Q: How does a binder grip a surface that mixes acidic side chains, which favor water, with prolines, which have no backbone NH to donate?

A: That is the problem at this site on a YCII-related domain-containing protein, where a helical stretch lies beside a strand and loop rich in proline and glutamate. All structures and binding outcomes here are computed, not measured.

Q: The target sequence is: MATFAVTYTYSDATTAGRDEHRPRHVEFLKSVFEEGLLVKSGPFGPEEAPGALLIIKGENKVEVETLMNRDPFHQNNLIDQREIRQWNIFFGADQN

The starting nanobody, numbered sequentially rather than by an antibody scheme, is: QVQLVETGGGLVQPGGSLRLSCAASGFTFAYHSMGWARQVPGKGLEWVSYIFFFGYAYYQDSVKGRFTISRDNAKSTVYLQMNSLKPEDTAVYYCATYRLYGGGKLKMTSWGQGTQVTVSS

Co-folded model of the target and the binder:
């Protein structure tokens, strides 16, 4: 199973919509975490351009794309850009 | 509908402490970011502290090290622990919900009726 860096870029235009859908977004992330596929996630800091980083396990990029299409933020068109890139851990690979 | 009810204000001597509480209802508290603002007599409303739904917190410079914001999602309550209080902290304190925009811009979206804090000899 490989590890993927998923990055979200948001615009200010979707801030209210993201706030409205956040409960269901967090429910989705919790389900992915309980399946053992979400390693870590969180929004970028308040002074950054709005966005988030999610570290996801999957067999390949297509599987991760299919999984992340279930995110209510994606389903409600609240993500301006989503990038999914395989991420090879050099430091910290033996930490949970 | 969103309701925010502040309690815990009062009269305290300089150097004293107070803990403000804000009971929230009408929304999913655990997934909303919260904060405190204050209305200083003769001045406009100013932001005091902000806490993300995941617990990360910000403070205005004048209160850093003296005030601590926290939240209890099980009780739908946000707190402001105020230590080492000064006369300039005298204000009506409002609990509020916020939206965070790019560049660190905060916009208050809902607020309570406020609780008076008076720091005086």
């Amino acid at each position: 199973m490989a590890t993927f860096a998923v990055t979200y870029t948001y615009s200010d235009a979707t801030t209210a919509g993201r706030d409205e859908h956040r409960p269901r977004h967090v429910e989705f992330l919790k389900s992915v975490f309980e399946e053992g596929l979400l390693v870590k996630s969180g929004p970028f800091g308040p002074e950054e351009a709005p966005g988030a980083l999610l570290i996801i396990k999957g067999e390949n990029k297509v599987e991760v794309e299919t999984l992340m299409n279930r995110d209510p933020f994606h389903q409600n068109n609240l993500i301006d850009q989503r990038e999914i890139r395989q991420w090879n851990i050099f430091f910290g690979a033996d930490q949970n | 509908q969103v309701q925010l009810v502040e309690t815990g204000g009062g009269l305290v001597q300089p150097g004293g402490s107070l803990r403000l509480s804000c009971a929230a209802s009408g929304f999913t508290f655990a997934y909303h970011s919260m904060g405190w603002a204050r209305q200083v007599p003769g001045k406009g409303l100013e932001w005091v502290s902000y806490i993300f739904f995941f617990g990360y917190a910000y403070y205005q410079d004048s209160v850093k090290g003296r005030f601590t914001i926290s939240r209890d999602n099980a009780k739908s309550t946000v707190y402001l622990q105020m230590n080492s209080l000064k006369p300039e902290d005298t204000a009506v304190y409002y609990c509020a919900t916020y939206r965070l925009y790019g560049g660190g811009k905060l916009k208050m979206t809902s607020w309570g009726q406020g609780t008076q804090v008076t720091v005086s000899s």

I'm worried Y56S/Y101H might wreck binding. Should I be?

A: Yes, binding is predicted to worsen. In the starting design, our reference, Tyr56 grazes target Pro46, and Tyr101 in CDR3 rests against target Asp12 and Thr15. The mutant has no reliable pose, and neither change can be blamed alone.

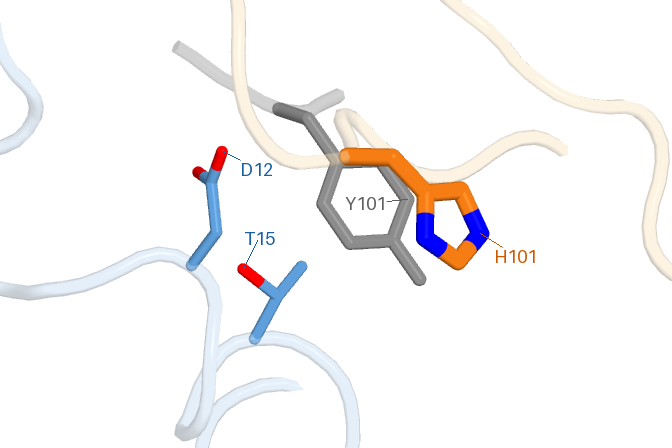
Y101H is overlaid on the earlier pose, with the old side chain gray, the new one orange, and target Asp12 and Thr15 blue. The close-ups each come from a single predicted structure, whose polar contacts are dashed; the description keeps to bonds found in a majority of the models.

Q: What would you expect from F54D?

A: Expect weaker binding, likely. Phe54 in CDR2 lies against target Pro43, and the mutant cannot be placed with confidence. A carboxylate is probably a poor partner for that nonpolar ring.

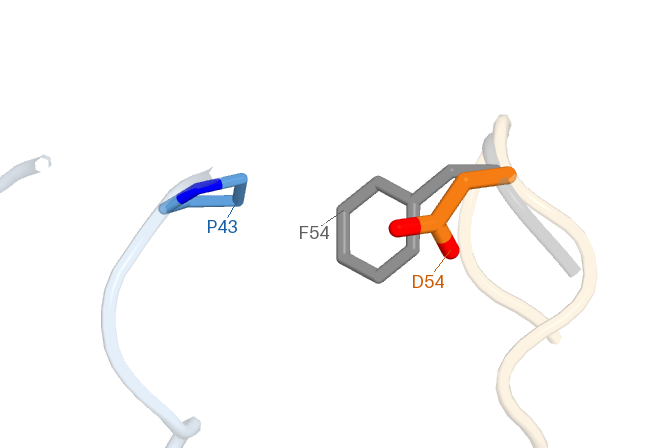
F54D is overlaid on the earlier pose beside target Pro43.

Q: Does F52Y/G103R outperform the reference?

A: Yes, it is predicted to, and it becomes the reference. Tyr52 meets target Pro43, whereas Phe52 has no steady partner. Gly103 only skims the target loop, but Arg103 forms backbone-to-backbone hydrogen bonds with its Pro46 and Glu48 and touches its Ala49.

Binder Lys105 also gains a salt bridge to target Asp12, while Gly102 loses its bond there, and binder Arg99 and Leu100 stop packing against target Asp19 and Pro46, respectively. Either change could drive the gain.

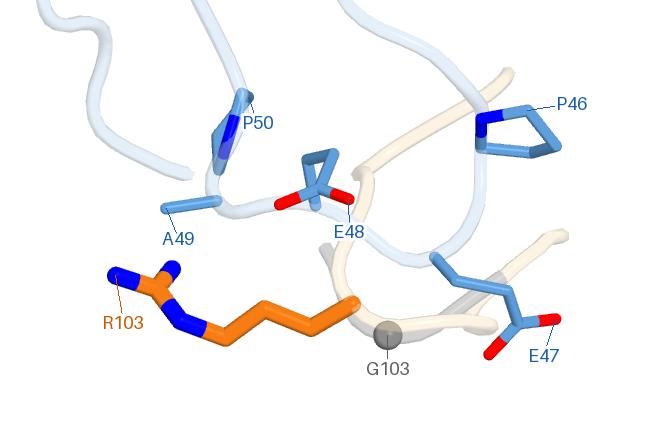
G103R is shown with target residues Pro46 through Pro50.

Q: Does R103G/K105R make this a better binder?

A: No, a worse one, by prediction. Arg105 keeps the salt bridge to target Asp12, and Gly102 regains its bond there, but Gly103 gives up the backbone bonds to the target loop. That loss is the likelier cause.

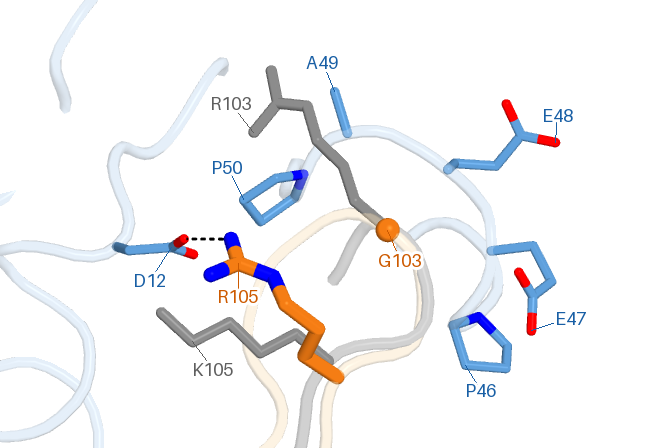
R103G/K105R is shown with target Asp12 and Pro46 through Pro50.

Q: True or false: R99Y would boost affinity.

A: False; predicted affinity drops sharply. Arg99 in CDR3 lies along target Thr15 and Ala16 and pairs with Asp19 on that helix. With tyrosine no dependable pose emerges, plausibly because the charge pairing is gone.

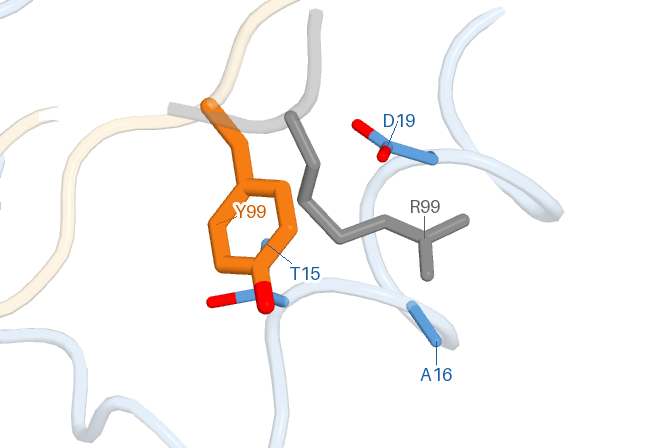
R99Y is shown with target Thr15, Ala16 and Asp19.

Q: Should I worry that Y52E/G104R might hurt binding?

A: Yes, modelled binding weakens. Glu52 loses the tyrosine's contact with target Pro43. Arg104 keeps glycine's backbone bond to target Pro46 and adds a salt bridge to target Glu47, while binder Leu100 returns to Pro46. These additions may not repay the lost ring.

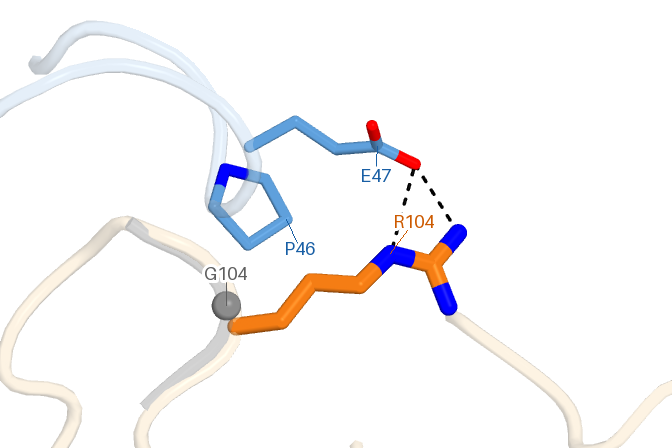
G104R is shown with target Pro46 and Glu47.

Q: What should I expect with R99S/R103G?

A: Expect much weaker binding. The changes remove the arginines that engage target Asp19 and the target loop, and the mutant finds no convincing placement. It probably loses its hold on both sides of the site.

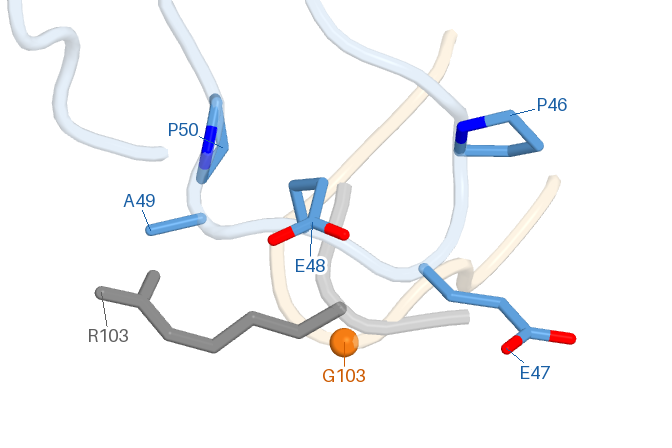
R103G is shown with target Pro46 through Pro50.

Q: Does S33H bind better than the reference?

A: Yes, far better in the prediction, so it is carried forward. Ser33 in CDR1 has no steady contact, and His33 only brushes target Asp19 and Arg22. Such light contact does not explain so large a gain.

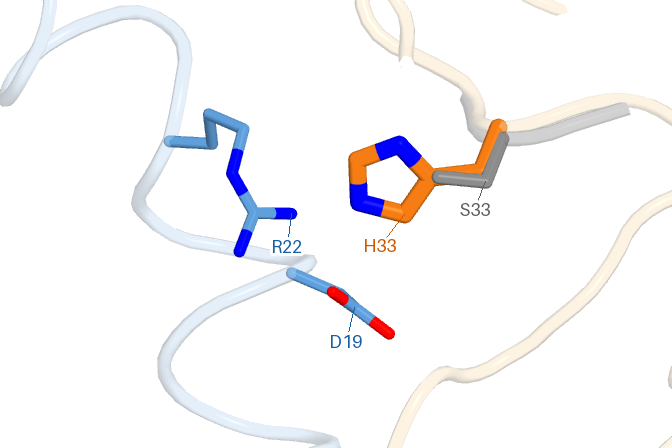
S33H is shown with target Asp19 and Arg22.

Q: Does Y101P/R103K improve the binder?

A: No, it is predicted to be much worse, with no trustworthy pose. Proline removes the aromatic ring lying against target Asp12 and Thr15 and may distort CDR3. Lysine keeps Arg103's charge, but its own effect at the target loop cannot be separated out.

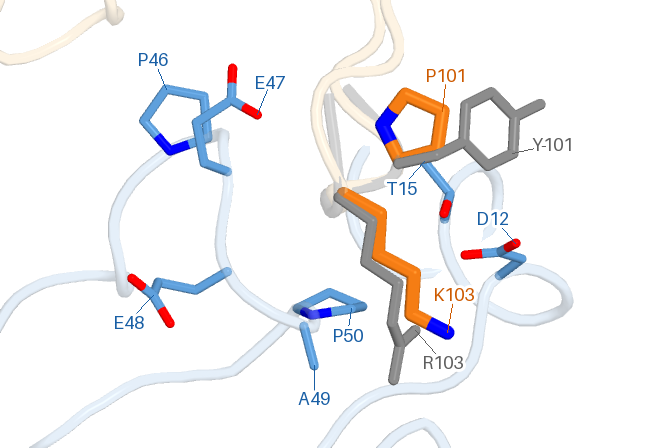
Y101P/R103K is shown with target Asp12, Thr15 and Pro46 through Pro50.

Q: True or false: Y31M/L100S would raise affinity.

A: False; computed affinity falls steeply. Tyr31 in CDR1 covers target Pro23 and Val26, while Met31 reaches only Pro23. Binder position 100 grazes target Thr15 either way. A broad ring may suit this nonpolar patch better, though serine could also unsettle CDR3.

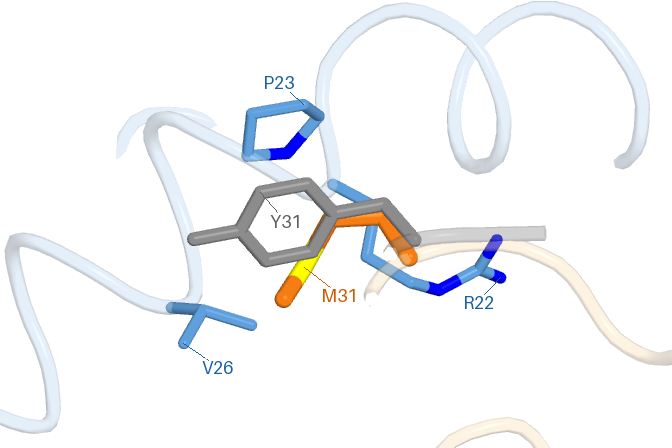
Y31M is shown with target Arg22, Pro23 and Val26.

Q: I'm worried about R103A/G104K. Should I be?

A: Yes, binding is predicted to worsen greatly. Ala103 keeps the backbone bond to target Pro46 but loses target Glu48 and Ala49. Lys104 retains its own backbone bond and adds packing and a salt bridge to target Glu47. Again, reaching that glutamate accompanies a loss, though never as a lone change.

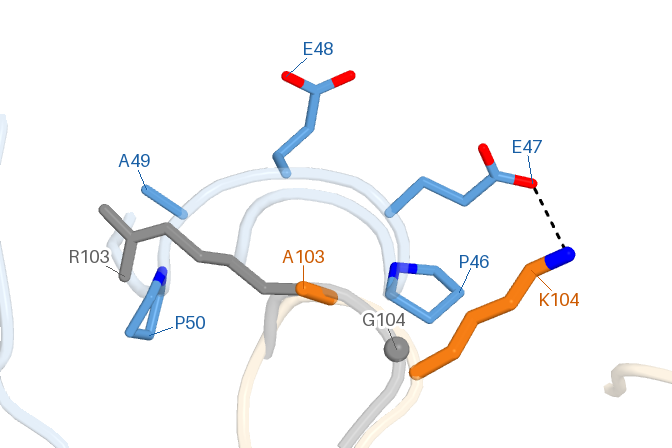
R103A/G104K is shown with target Pro46 through Pro50.

Q: What would you expect of T28D/Y98F?

A: Expect stronger binding, probably; this mutant becomes the reference. Asp28 lightly touches target Pro23, whereas Thr28 has no steady contact by this stage, and binder position 98 has none before or after. Binder Tyr31 now packs against target Arg22 and bonds to it through its own backbone, suggesting an indirect effect of either change.

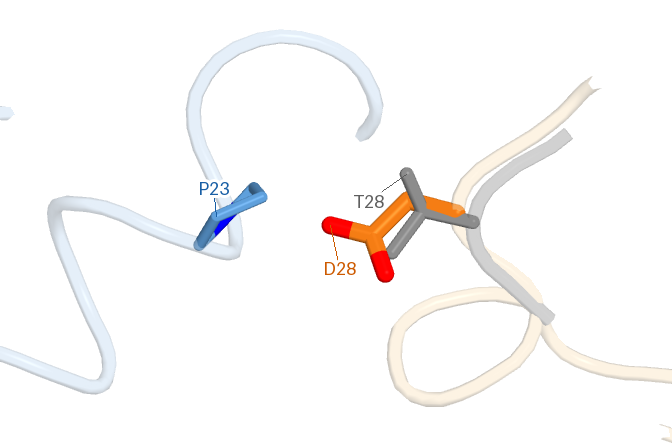
T28D is shown with target Pro23.

Q: Does K105R/K107E outperform the reference?

A: No, they are predicted to perform alike, so the reference stays. Either positive residue at 105 pairs with target Asp12, and binder position 107 has no steady partner with either charge. Binder Arg103 loses a contact with target Pro50 at no evident cost.

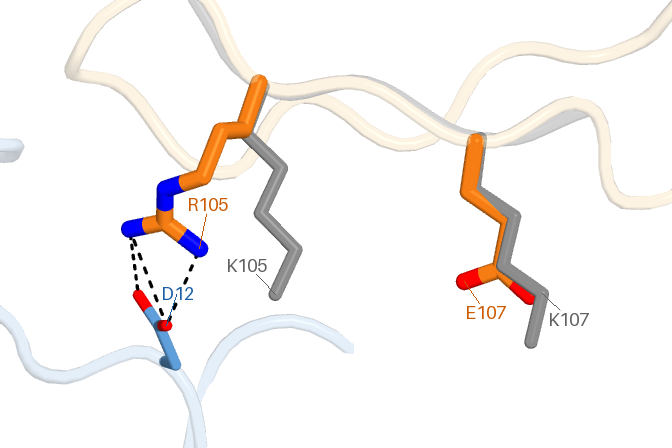
K105R/K107E is shown with target Asp12.

Q: Does Y101H/R103S make a better binder?

A: No, a far worse one, as modelled. His101 keeps target Asp12 but loses Thr15. Ser103 trades arginine's loop contacts for a hydrogen bond to the backbone of target Ala49. Binder Tyr52 and Leu100 gain loop contacts, but binder Tyr50 leaves target Pro46 and the Lys105 salt bridge breaks. The interface seems to shift unfavorably.

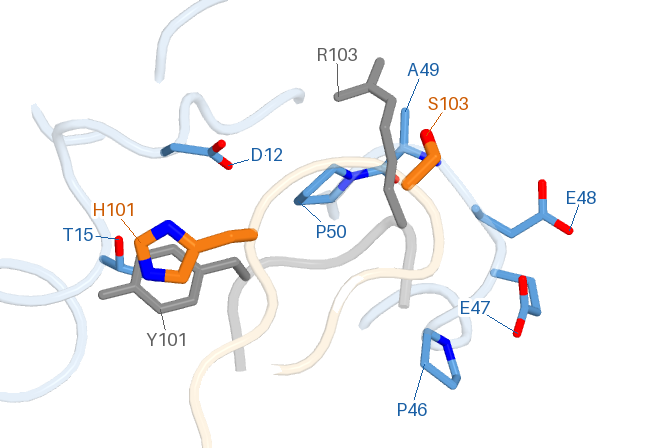
Y101H/R103S is shown with target Asp12, Thr15 and Pro46 through Pro50.

Q: True or false: D28E/G102I would boost affinity.

A: False; predicted affinity plunges, and the pose is uncertain. Asp28 only grazes target Pro23, while Gly102 sits close to target Pro46, Glu48 and Pro50. Isoleucine may not fit that space or backbone shape, though Glu28 could contribute.

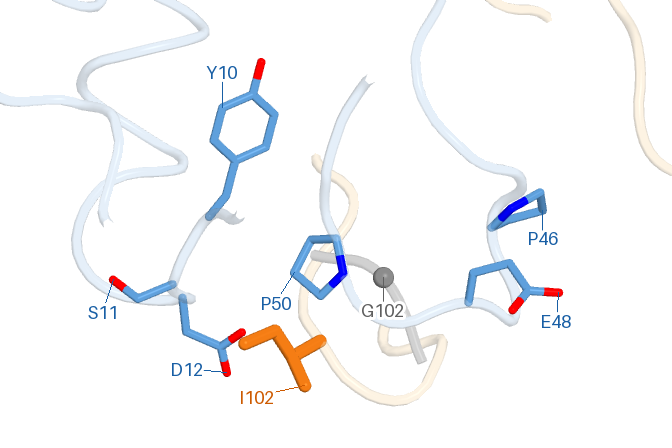
G102I is overlaid on the earlier pose among target Tyr10, Ser11, Asp12, Pro46, Glu48 and Pro50.

Q: Should I worry about L100I?

A: No, it seems to leave predicted binding alone, and the reference stands. Leu100 brushes target Thr15, and isoleucine adds only a faint touch of target Pro46, as suits a mild swap at a lightly engaged position.

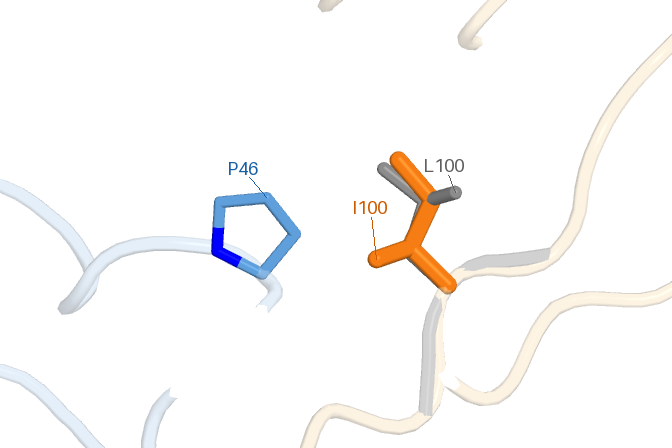
L100I is shown with target Pro46.

Q: Which design comes out best?

A: The one carrying T28D/S33H/F52Y/Y98F/G103R, predicted to bind far better than the start, with a confidently modelled interface: QVQLVETGGGLVQPGGSLRLSCAASGFDFAYHHMGWARQVPGKGLEWVSYIYFFGYAYYQDSVKGRFTISRDNAKSTVYLQMNSLKPEDTAVYYCATFRLYGRGKLKMTSWGQGTQVTVSS

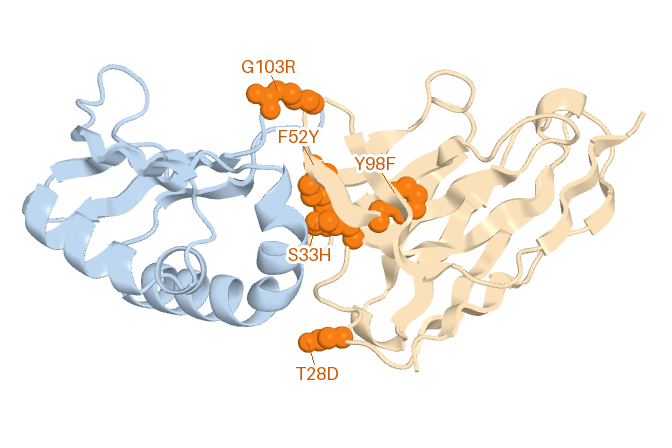
The final complex shows the target pale blue, the binder pale orange, and side chains that differ from the start as orange spheres.

Q: So what does this target want from a binder?

A: The predictions favor aromatic rings over its prolines and exposed helix: binder Tyr31 and Phe53 on the target patch from Arg22 to Val26, Tyr52 and Phe54 on target Pro43, and Tyr50 and Tyr58 on target Pro46.

In CDR3 they favor Arg99 opposite target Asp19, lysine or arginine at 105 opposite target Asp12, Tyr101 across target Asp12 and Thr15, and Arg103 and Gly104 pairing backbones with the target loop. They also favor binder His33, and Asp28 together with Phe98, despite little direct contact.

They argue against making the interface aromatics acidic or replacing Arg99. From paired changes, and so less certainly, they also discourage replacing Tyr31, Tyr101 or Arg103, or enlarging Gly102 or Gly104, even for an extra salt bridge.